# Mutating a nanobody against a Streptomyces HEAT repeat protein

The target is a HEAT repeat domain-containing protein from an unclassified Streptomyces, possibly one domain of it.

Target sequence: MRDGDLLPEITRALLSLAEAPDADVRGEAAAALAGSPDRTPAVADALAVLLGEDNQLVRLEAAYGLALRDDPRTAEAIERVGPLGDGFEHDPRVDGLWRWRWRNGNSPGE

Starting nanobody, numbered sequentially along the chain: DVQLQESGGGLVQAGGSLRLSCAASGSISRFYNMGWWRQAPGKEREFVARIDNRSEIQLADSVKGRFTISIDSAENTLALQMNRLKPEDTAVYYCFAEDFGKYWGQGTQVTVSS

Computed backbone of the complex, before any changes:
């Protein structure tokens, strides 16, 4: 990370955008927060809130961000994403969530 | 909406073999995990085998060396080859798949006589 000194300021801006009134803005913030090198609890908590978004792709970003942080809410996050349908066969976020679930939950019929 | 349909169950003598198949109503490539569970009378459903979208396989200890799980992409089916069957393998076998949703088949009866 070339701009590590600016990370807290960037995080504060992204957290604010995650609460914006425009759903498209919140969705963009979700993607940025999920991919952020910031591993503080504030980012994980914001990602958990974003699991409530109507847009499934935003929920997928949030769930993926939690999985990258090995957050204990990741199992619930996967349930909140819901069935994906076609088009995700090679999606790296889906692969990452699946790998997390494989490591942490081996019983498909809970 | 995903539908799974098992076939290939039946009555077989101990030591024999059966091959179960599970057909999916949509493309099987959408699932990141598929597998088989079984339930004997009066018992809870138990894990048998699973295969993921990277072809990584897990088998229950009780079936290792005897059962093989595979995907036939051309036929769009999941298969379970069951060899050296024992009476304790007697159960209803359920196909399972997930794409973050969870889908179960109706089950197929396997009965192994001594």
């Amino acid at each position: 990370m070339r701009d590590g000194d600016l990370l807290p300021e960037i995080t504060r801006a992204l957290l604010s955008l995650a609460e914006a009134p425009d759903a498209d803005v919140r969705g963009e913030a979700a993607a940025a927060l999920a991919g952020s090198p910031d591993r503080t609890p504030a980012v994980a908590d914001a990602l958990a809130v974003l699991l409530g978004e109507d847009n499934q792709l935003v929920r997928l970003e949030a769930a993926y961000g939690l999985a990258l942080r090995d957050d204990p809410r990741t199992a619930e996050a996967i349930e909140r994403v819901g069935p994906l349908g076609d088009g995700f066969e090679h999606d790296p976020r889906v692969d990452g969530l699946w790998r997390w679930r494989w490591r942490n939950g081996n019983s498909p019929g809970e | 909406d995903v539908q799974l349909q098992e076939s290939g169950g039946g009555l077989v003598q101990a030591g024999g073999s059966l091959r179960l198949s599970c057909a999916a109503s949509g493309s099987i490539s959408r699932f990141y995990n598929m597998g088989w569970w079984r339930q004997a009378p009066g018992k809870e459903r138990e894990f048998v085998a699973r295969i993921d979208n990277r072809s990584e396989i897990q088998l229950a200890d009780s079936v290792k060396g005897r059962f093989t799980i595979s995907i036939d992409s051309a036929e769009n089916t999941l298969a379970l080859q069951m060899n050296r069957l024992k009476p304790e393998d007697t159960a209803v076998y359920y196909c399972f798949a997930e794409d973050f949703g969870k889908y179960w088949g109706q089950g197929t009866q396997v009965t192994v006589s001594s």

All structures here are computer models, and all outcomes are predictions from scoring them, not measurements.

## Variant 1

With Arg54Ser, Phe96Trp and Asp99Ser, predicted affinity falls. In the starting nanobody, Arg54 (CDR2) forms a salt bridge with target Asp95, while in CDR3 Phe96 rests on target Pro108 and Asp99 hydrogen-bonds to the backbone of target Leu84 and Gly85. The variant has no reliable pose, but serine cannot supply arginine's charge, which may matter.

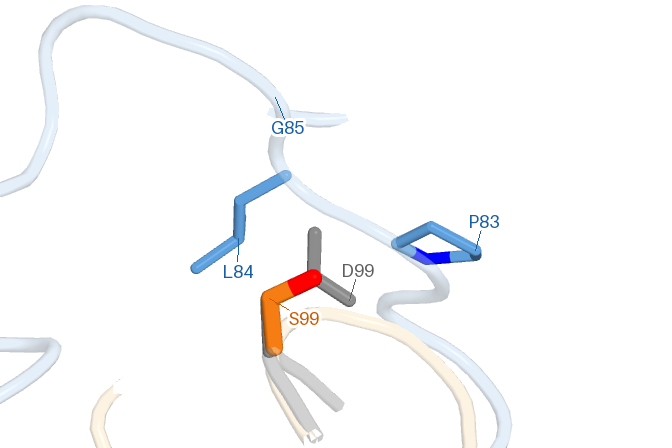
Asp99Ser laid onto the earlier pose near target Pro83, Leu84 and Gly85, with the old side chain gray, the new one orange and target residues blue. Only one of the repeated predictions is pictured each time, with dashes for its possible hydrogen bonds; the text follows the consensus of the predictions, so the two can differ.

## Variant 2

Ser29Phe, Asp52Gln and Arg54Leu are together inferior by the score. Originally, Ser29 (CDR1) grazes target Glu89 and Asp52 (CDR2) lies against target Trp102. The new placement is uncertain, though leucine likewise cannot form a salt bridge with target Asp95.

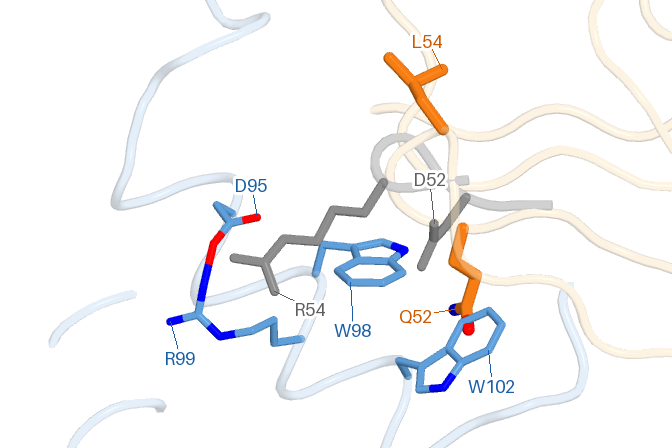
Arg54Leu and Asp52Gln laid onto the earlier pose near target Asp95, Trp98, Arg99 and Trp102.

## Variant 3

Asp52Glu and Gln58Asp, both in CDR2, lower predicted affinity. The first lengthens an acid beside target Trp102, and the second adds charge at a faint contact with target Asn106. Without a dependable pose, the contacts cannot explain the loss.

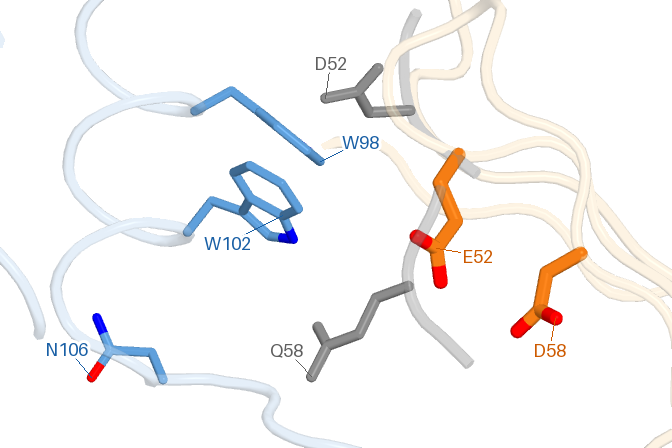
Asp52Glu and Gln58Asp with target Trp98, Trp102 and Asn106.

## Variant 4

Predicted affinity falls with Arg30Tyr, Tyr32Leu and Asp52Glu. In the starting CDR1, Arg30 touches target Gly85, and Tyr32 meets target Trp98 through packing and a backbone hydrogen bond. Leucine could keep a backbone bond, but the model is too uncertain to show whether it does.

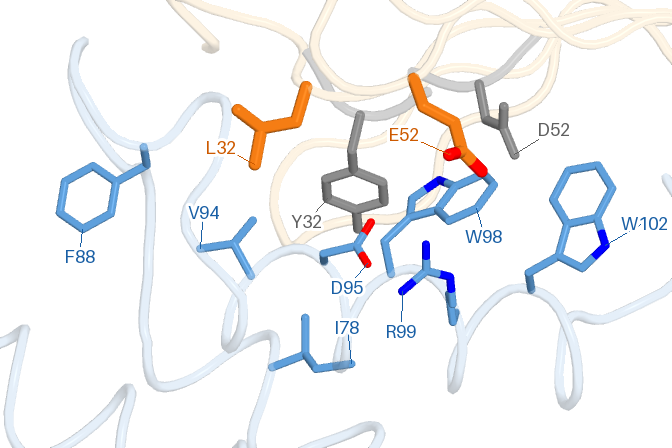
Tyr32Leu and Asp52Glu with target Asp95, Trp98 and Trp102.

## Variant 5

The combination of Tyr32Trp, Asp99Pro and Gly101Leu is inferior by the score. It enlarges the ring beside target Trp98 and adds bulk where Gly101 (CDR3) skims target Gly82 and Pro83. No clear pose emerges. Proline is rigid and lacks a backbone NH, so it might disturb the backbone pairing with target Leu84.

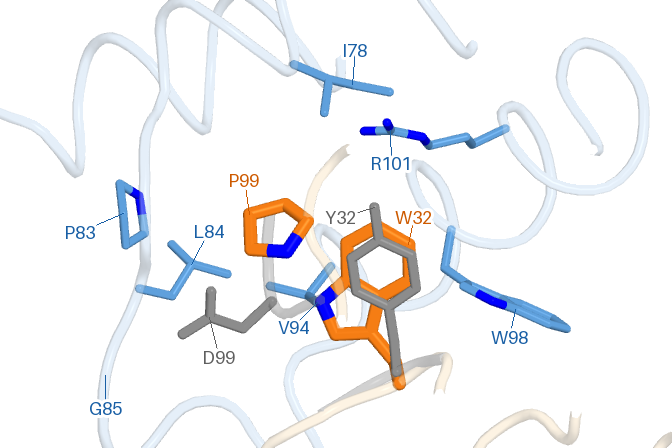
Tyr32Trp and Asp99Pro laid onto the earlier pose near target Pro83, Leu84, Gly85 and Trp98.

## Variant 6

Arg50His with Asp99Gly lowers predicted affinity. Arg50 (CDR2) normally lies against target Trp102 and hydrogen-bonds to target Asn106. The variant's pose is unresolved, but histidine may be too short for those contacts, and glycine may loosen CDR3.

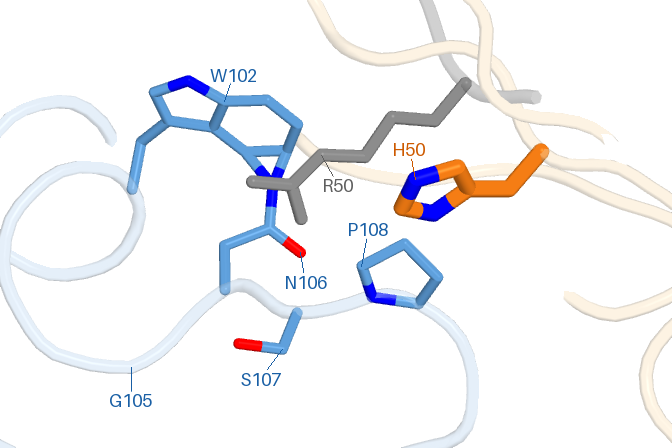
Arg50His with target Trp102, Asn106 and Pro108.

## Variant 7

Arg30Leu and Glu56Tyr prove inferior by the score, so the starting nanobody remains the running best. They remove charges beside target Gly85 and at a slight CDR2 contact with target Trp102, respectively. With no trustworthy pose, the cause is unclear.

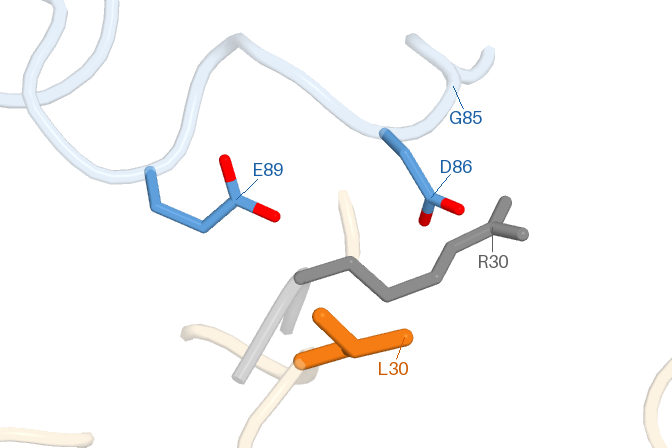
Arg30Leu with target Gly85, Asp86 and Glu89.

## Variant 8

With Ser27Arg, Asn53Leu and Phe100Trp, predicted affinity rises, and all three carry forward. Position 27 (CDR1), previously without a steady contact, gains a salt bridge to target Glu89. Position 53 (CDR2) trades a faint touch on target Trp98 for one on Glu89.

Phe100 (CDR3) sat among the target's hydrophobic Ile78, Val81, Leu84, Val94 and Leu97. Tryptophan hydrogen-bonds to the Ile78 backbone and packs against target Ile78, Gly82, Pro83, Leu84 and Trp98. The pose shifts, costing binder Arg30 its contact and binder Tyr32 and Arg50 a hydrogen bond each. The new polar bonds plausibly compensate, although no mutation can be credited alone.

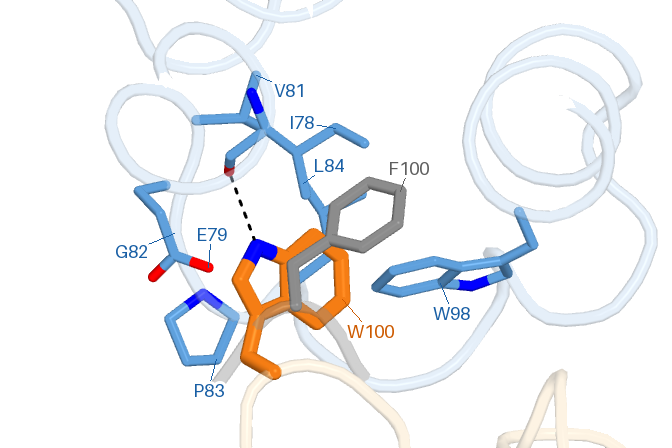
Phe100Trp with target Ile78, Gly82, Pro83, Leu84 and Trp98.

## Variant 9

Glu56Asn and Trp100Leu make predicted affinity fall sharply. In the running best, Glu56 hydrogen-bonds to target Trp102, and Trp100 to the backbone of target Ile78. Leucine has no side-chain donor, but the pose is too doubtful to assign blame.

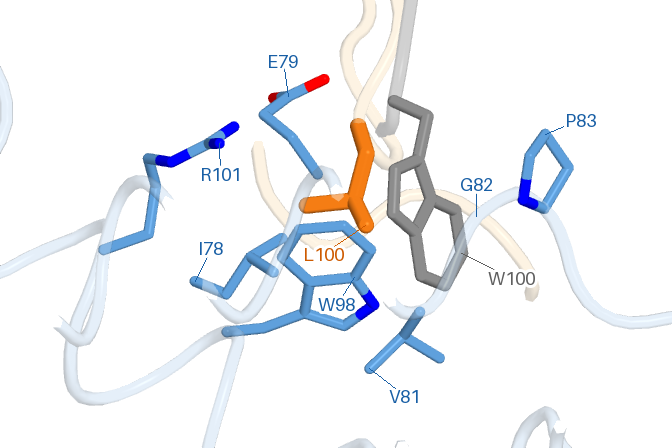
Trp100Leu laid onto the earlier pose near target Ile78, Val81, Pro83 and Trp98.

## Variant 10

Tyr32Asn, Arg50Thr and Leu53Val are far inferior by the score. Tyr32 spans target Trp98, Arg101 and Trp102 in the running best, Arg50 also leans on Trp102, and Leu53 brushes target Glu89. Shrinking all three may leave the target's tryptophans poorly covered, though no firm pose confirms this.

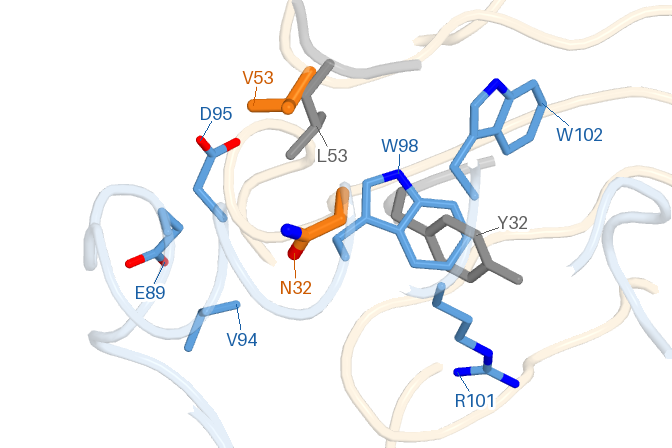
Tyr32Asn and Leu53Val with target Glu89, Trp98, Arg101 and Trp102.

## Variant 11

Predicted affinity drops steeply with Asn33Phe, Arg50Tyr and Arg54Tyr. Asn33 (CDR1) and Arg50 both contact target Trp102, where two added rings might cause crowding, and Tyr54 cannot preserve the salt bridge to target Asp95. The model settles on no convincing pose.

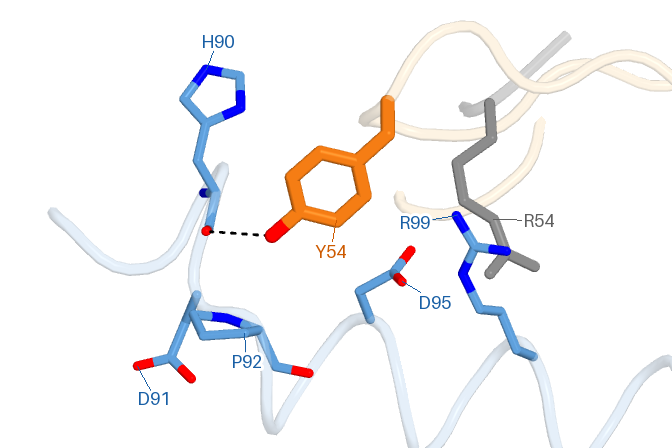
Arg54Tyr with target His90, Asp95 and Arg99.

## Variant 12

Arg27Ser, Asn33Leu and Trp100Leu give a variant far inferior by the score. They remove the charge paired with target Glu89, alter a contact with target Trp102 and delete the ring bonded to target Ile78. The resulting placement is unreliable, and their separate effects are unknown.

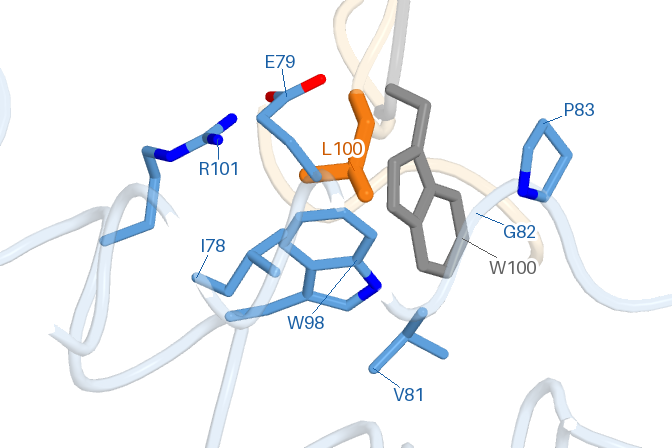
Trp100Leu laid onto the earlier pose near target Ile78, Gly82, Pro83 and Trp98.

## Variant 13

Asp52Ile and Asp99Ser make predicted affinity rise sharply, giving a new running best. Ile52 keeps the contact with target Trp102, and a hydrocarbon probably suits that ring better than the polar aspartate, glutamate or glutamine. Asp99 only grazed target Trp98 and Arg101, whereas Ser99 packs against the former and makes a backbone hydrogen bond to the latter.

As the pose shifts, binder Leu53 reaches target Arg99 and binder Arg54 hydrogen-bonds to target His90, while framework Trp37 leaves target Pro108. Asp99Ser also appeared in variant 1, so its value may depend on the accompanying residues.

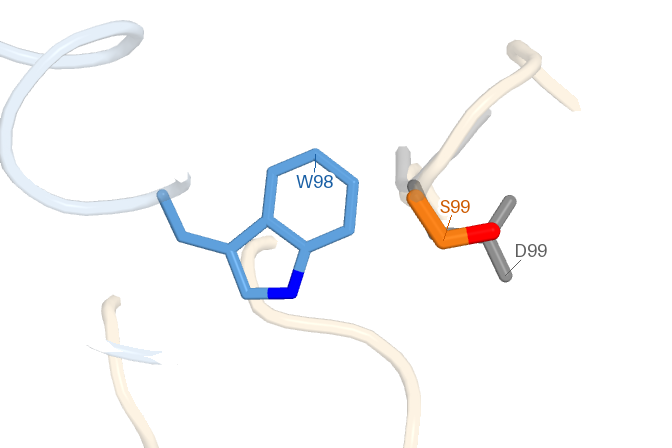
Asp99Ser with target Trp98.

## Variant 14

Ser29Asn, Tyr32Pro and Asn33Leu are far inferior by the score. Asn29 only skims target Glu89, against which serine had packed. Pro32 retains target Trp98 but loses Arg101 and Trp102, and binder Ser99 loses its contacts with Trp98 and Arg101. Gains elsewhere, including Leu33 against target Trp102 and Pro108, apparently fail to compensate.

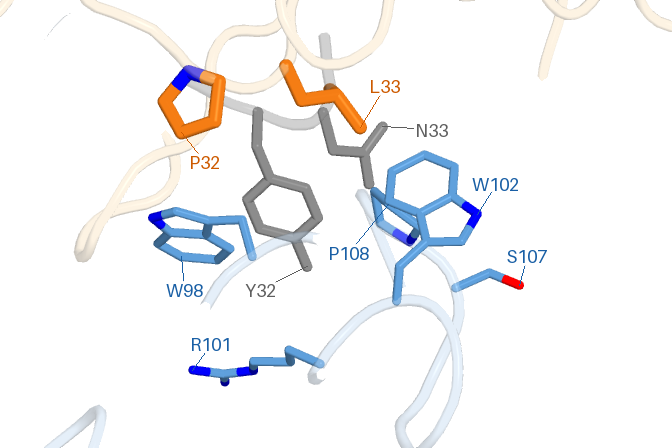
Tyr32Pro and Asn33Leu with target Trp98, Arg101, Trp102 and Pro108.

## Variant 15

With Arg27Phe, Tyr32Gln and Arg54Tyr, predicted affinity falls a long way. Position 27 touches target Glu89 only lightly, before and after. In a shifted pose, Gln32 and Tyr54 both hydrogen-bond to target Asp95, but Gln32 no longer reaches target Arg101 or Trp102. Two salt bridges disappear: binder Arg54 to target Asp95, and binder Glu98 to target Arg101. Neutral hydrogen bonds may be poor substitutes for them.

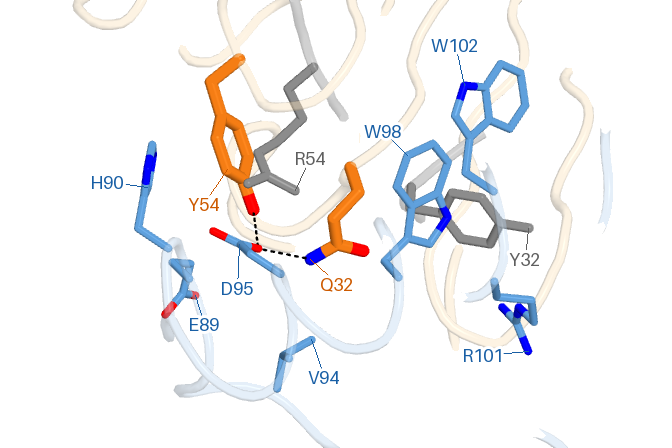
Tyr32Gln and Arg54Tyr with target His90, Asp95, Trp98 and Arg101.

## Variant 16

Ser29Asn and Tyr32Pro together are far inferior by the score, so the fall in variant 14 does not require Asn33Leu. Asn29 stays against target Glu89, but Pro32 again covers only target Trp98. Binder Asn33 gains target Trp102, while binder Arg50 loses it, Arg54 loses its hydrogen bond to target His90, and Ser99 leaves target Trp98. These scattered losses may account for the result.

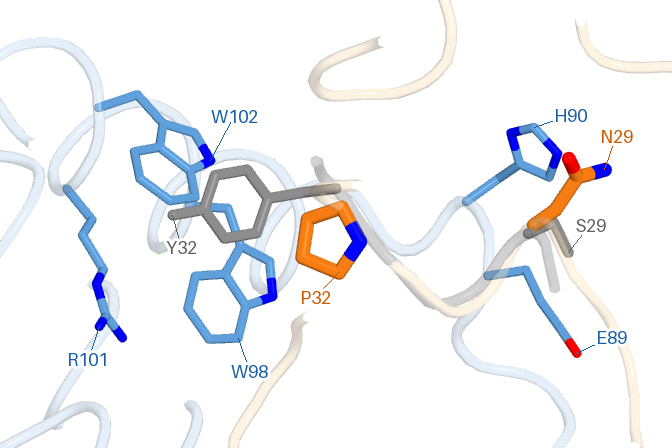
Tyr32Pro and Ser29Asn with target Glu89, Trp98, Arg101 and Trp102.

## Variant 17

Tyr32Pro, Trp100Leu and Gly101Ser are superior by the score and become part of the running best. Pro32 once more keeps only target Trp98, but the pose shifts and binder Asn33 and Ile52 join it there. Leu100 gives up the hydrogen bond to target Ile78, nestles among target Ile78, Val81, Leu84 and Leu97, and makes a backbone hydrogen bond to target Arg101.

Ser101 lightly touches target Pro83 and Arg101, where glycine had no steady contact, and binder Arg30 gains a salt bridge to target Asp86. Binder Leu53 and Ser99 lose some packing. Tyr32Pro and Trp100Leu each appeared in inferior variants, which suggests that they need the right partners, perhaps because two smaller side chains let the loops settle differently.

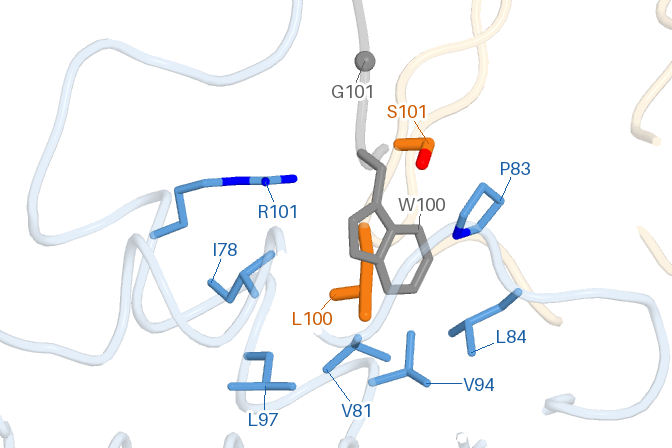
Trp100Leu and Gly101Ser with target Ile78, Val81, Leu84, Leu97 and Arg101.

## Variant 18

Arg54Asn and Lys102Glu cause a large fall in predicted affinity. Arg54 had packed against target His90 and paired with Asp95, while Lys102 (CDR3) lay against target Pro108. No credible pose remains. The lost salt bridge may contribute, as may a new negative charge near the target's acidic C-terminus.

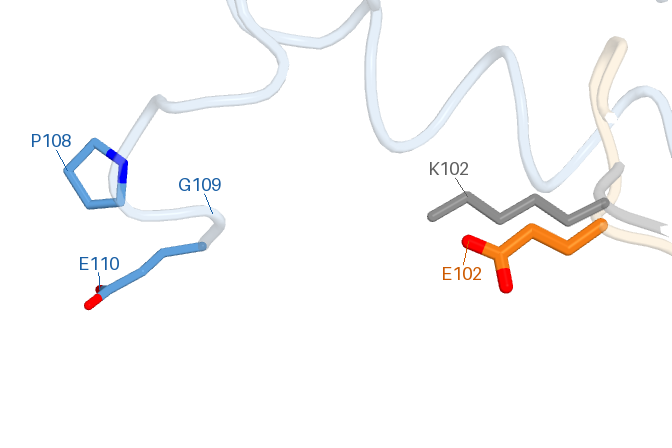
Lys102Glu with target Pro108, Gly109 and Glu110.

## What this target wants

Variant 17 is the best overall, far superior to the start by the score and with a confidently modelled interface. It carries Ser27Arg, Tyr32Pro, Asp52Ile, Asn53Leu, Asp99Ser, Phe100Leu and Gly101Ser.

Final nanobody: DVQLQESGGGLVQAGGSLRLSCAASGRISRFPNMGWWRQAPGKEREFVARIILRSEIQLADSVKGRFTISIDSAENTLALQMNRLKPEDTAVYYCFAESLSKYWGQGTQVTVSS

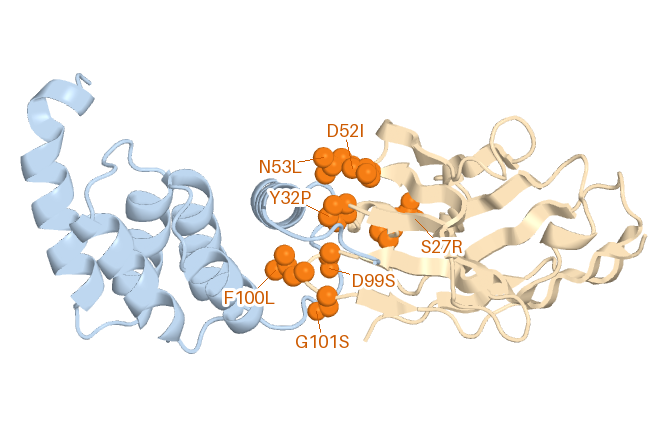
The final complex, with the target pale blue, the binder pale orange and side chains that differ from the start as orange spheres.

The predictions favor close, largely nonpolar packing on the target's helical Trp98 and Trp102. Binder Pro32, Asn33, Ile52 and Leu53 cover the first, and Arg50 and Ile52 the second. Position 100 calls for a hydrophobic side chain against target Ile78, Val81, Leu84 and Leu97, with the preferred size depending on the rest of the binder.

Around this core, the models favor complementary charges: binder Arg54 with target Asp95, Arg30 with target Asp86, and Glu98 with target Arg101, which also takes backbone hydrogen bonds from binder Ser99 and Leu100. Binder Arg27 lies against target Glu89, while Trp37, Phe96 and Lys102 meet the target's tail at Pro108 to Glu110.

The predictions discourage replacing binder Arg50 or Arg54, polar residues at 52, and larger hydrophobic residues at 33. Every variant changes several positions, so these preferences are inferences, and mutations such as Tyr32Pro and Trp100Leu should be judged together with their partners.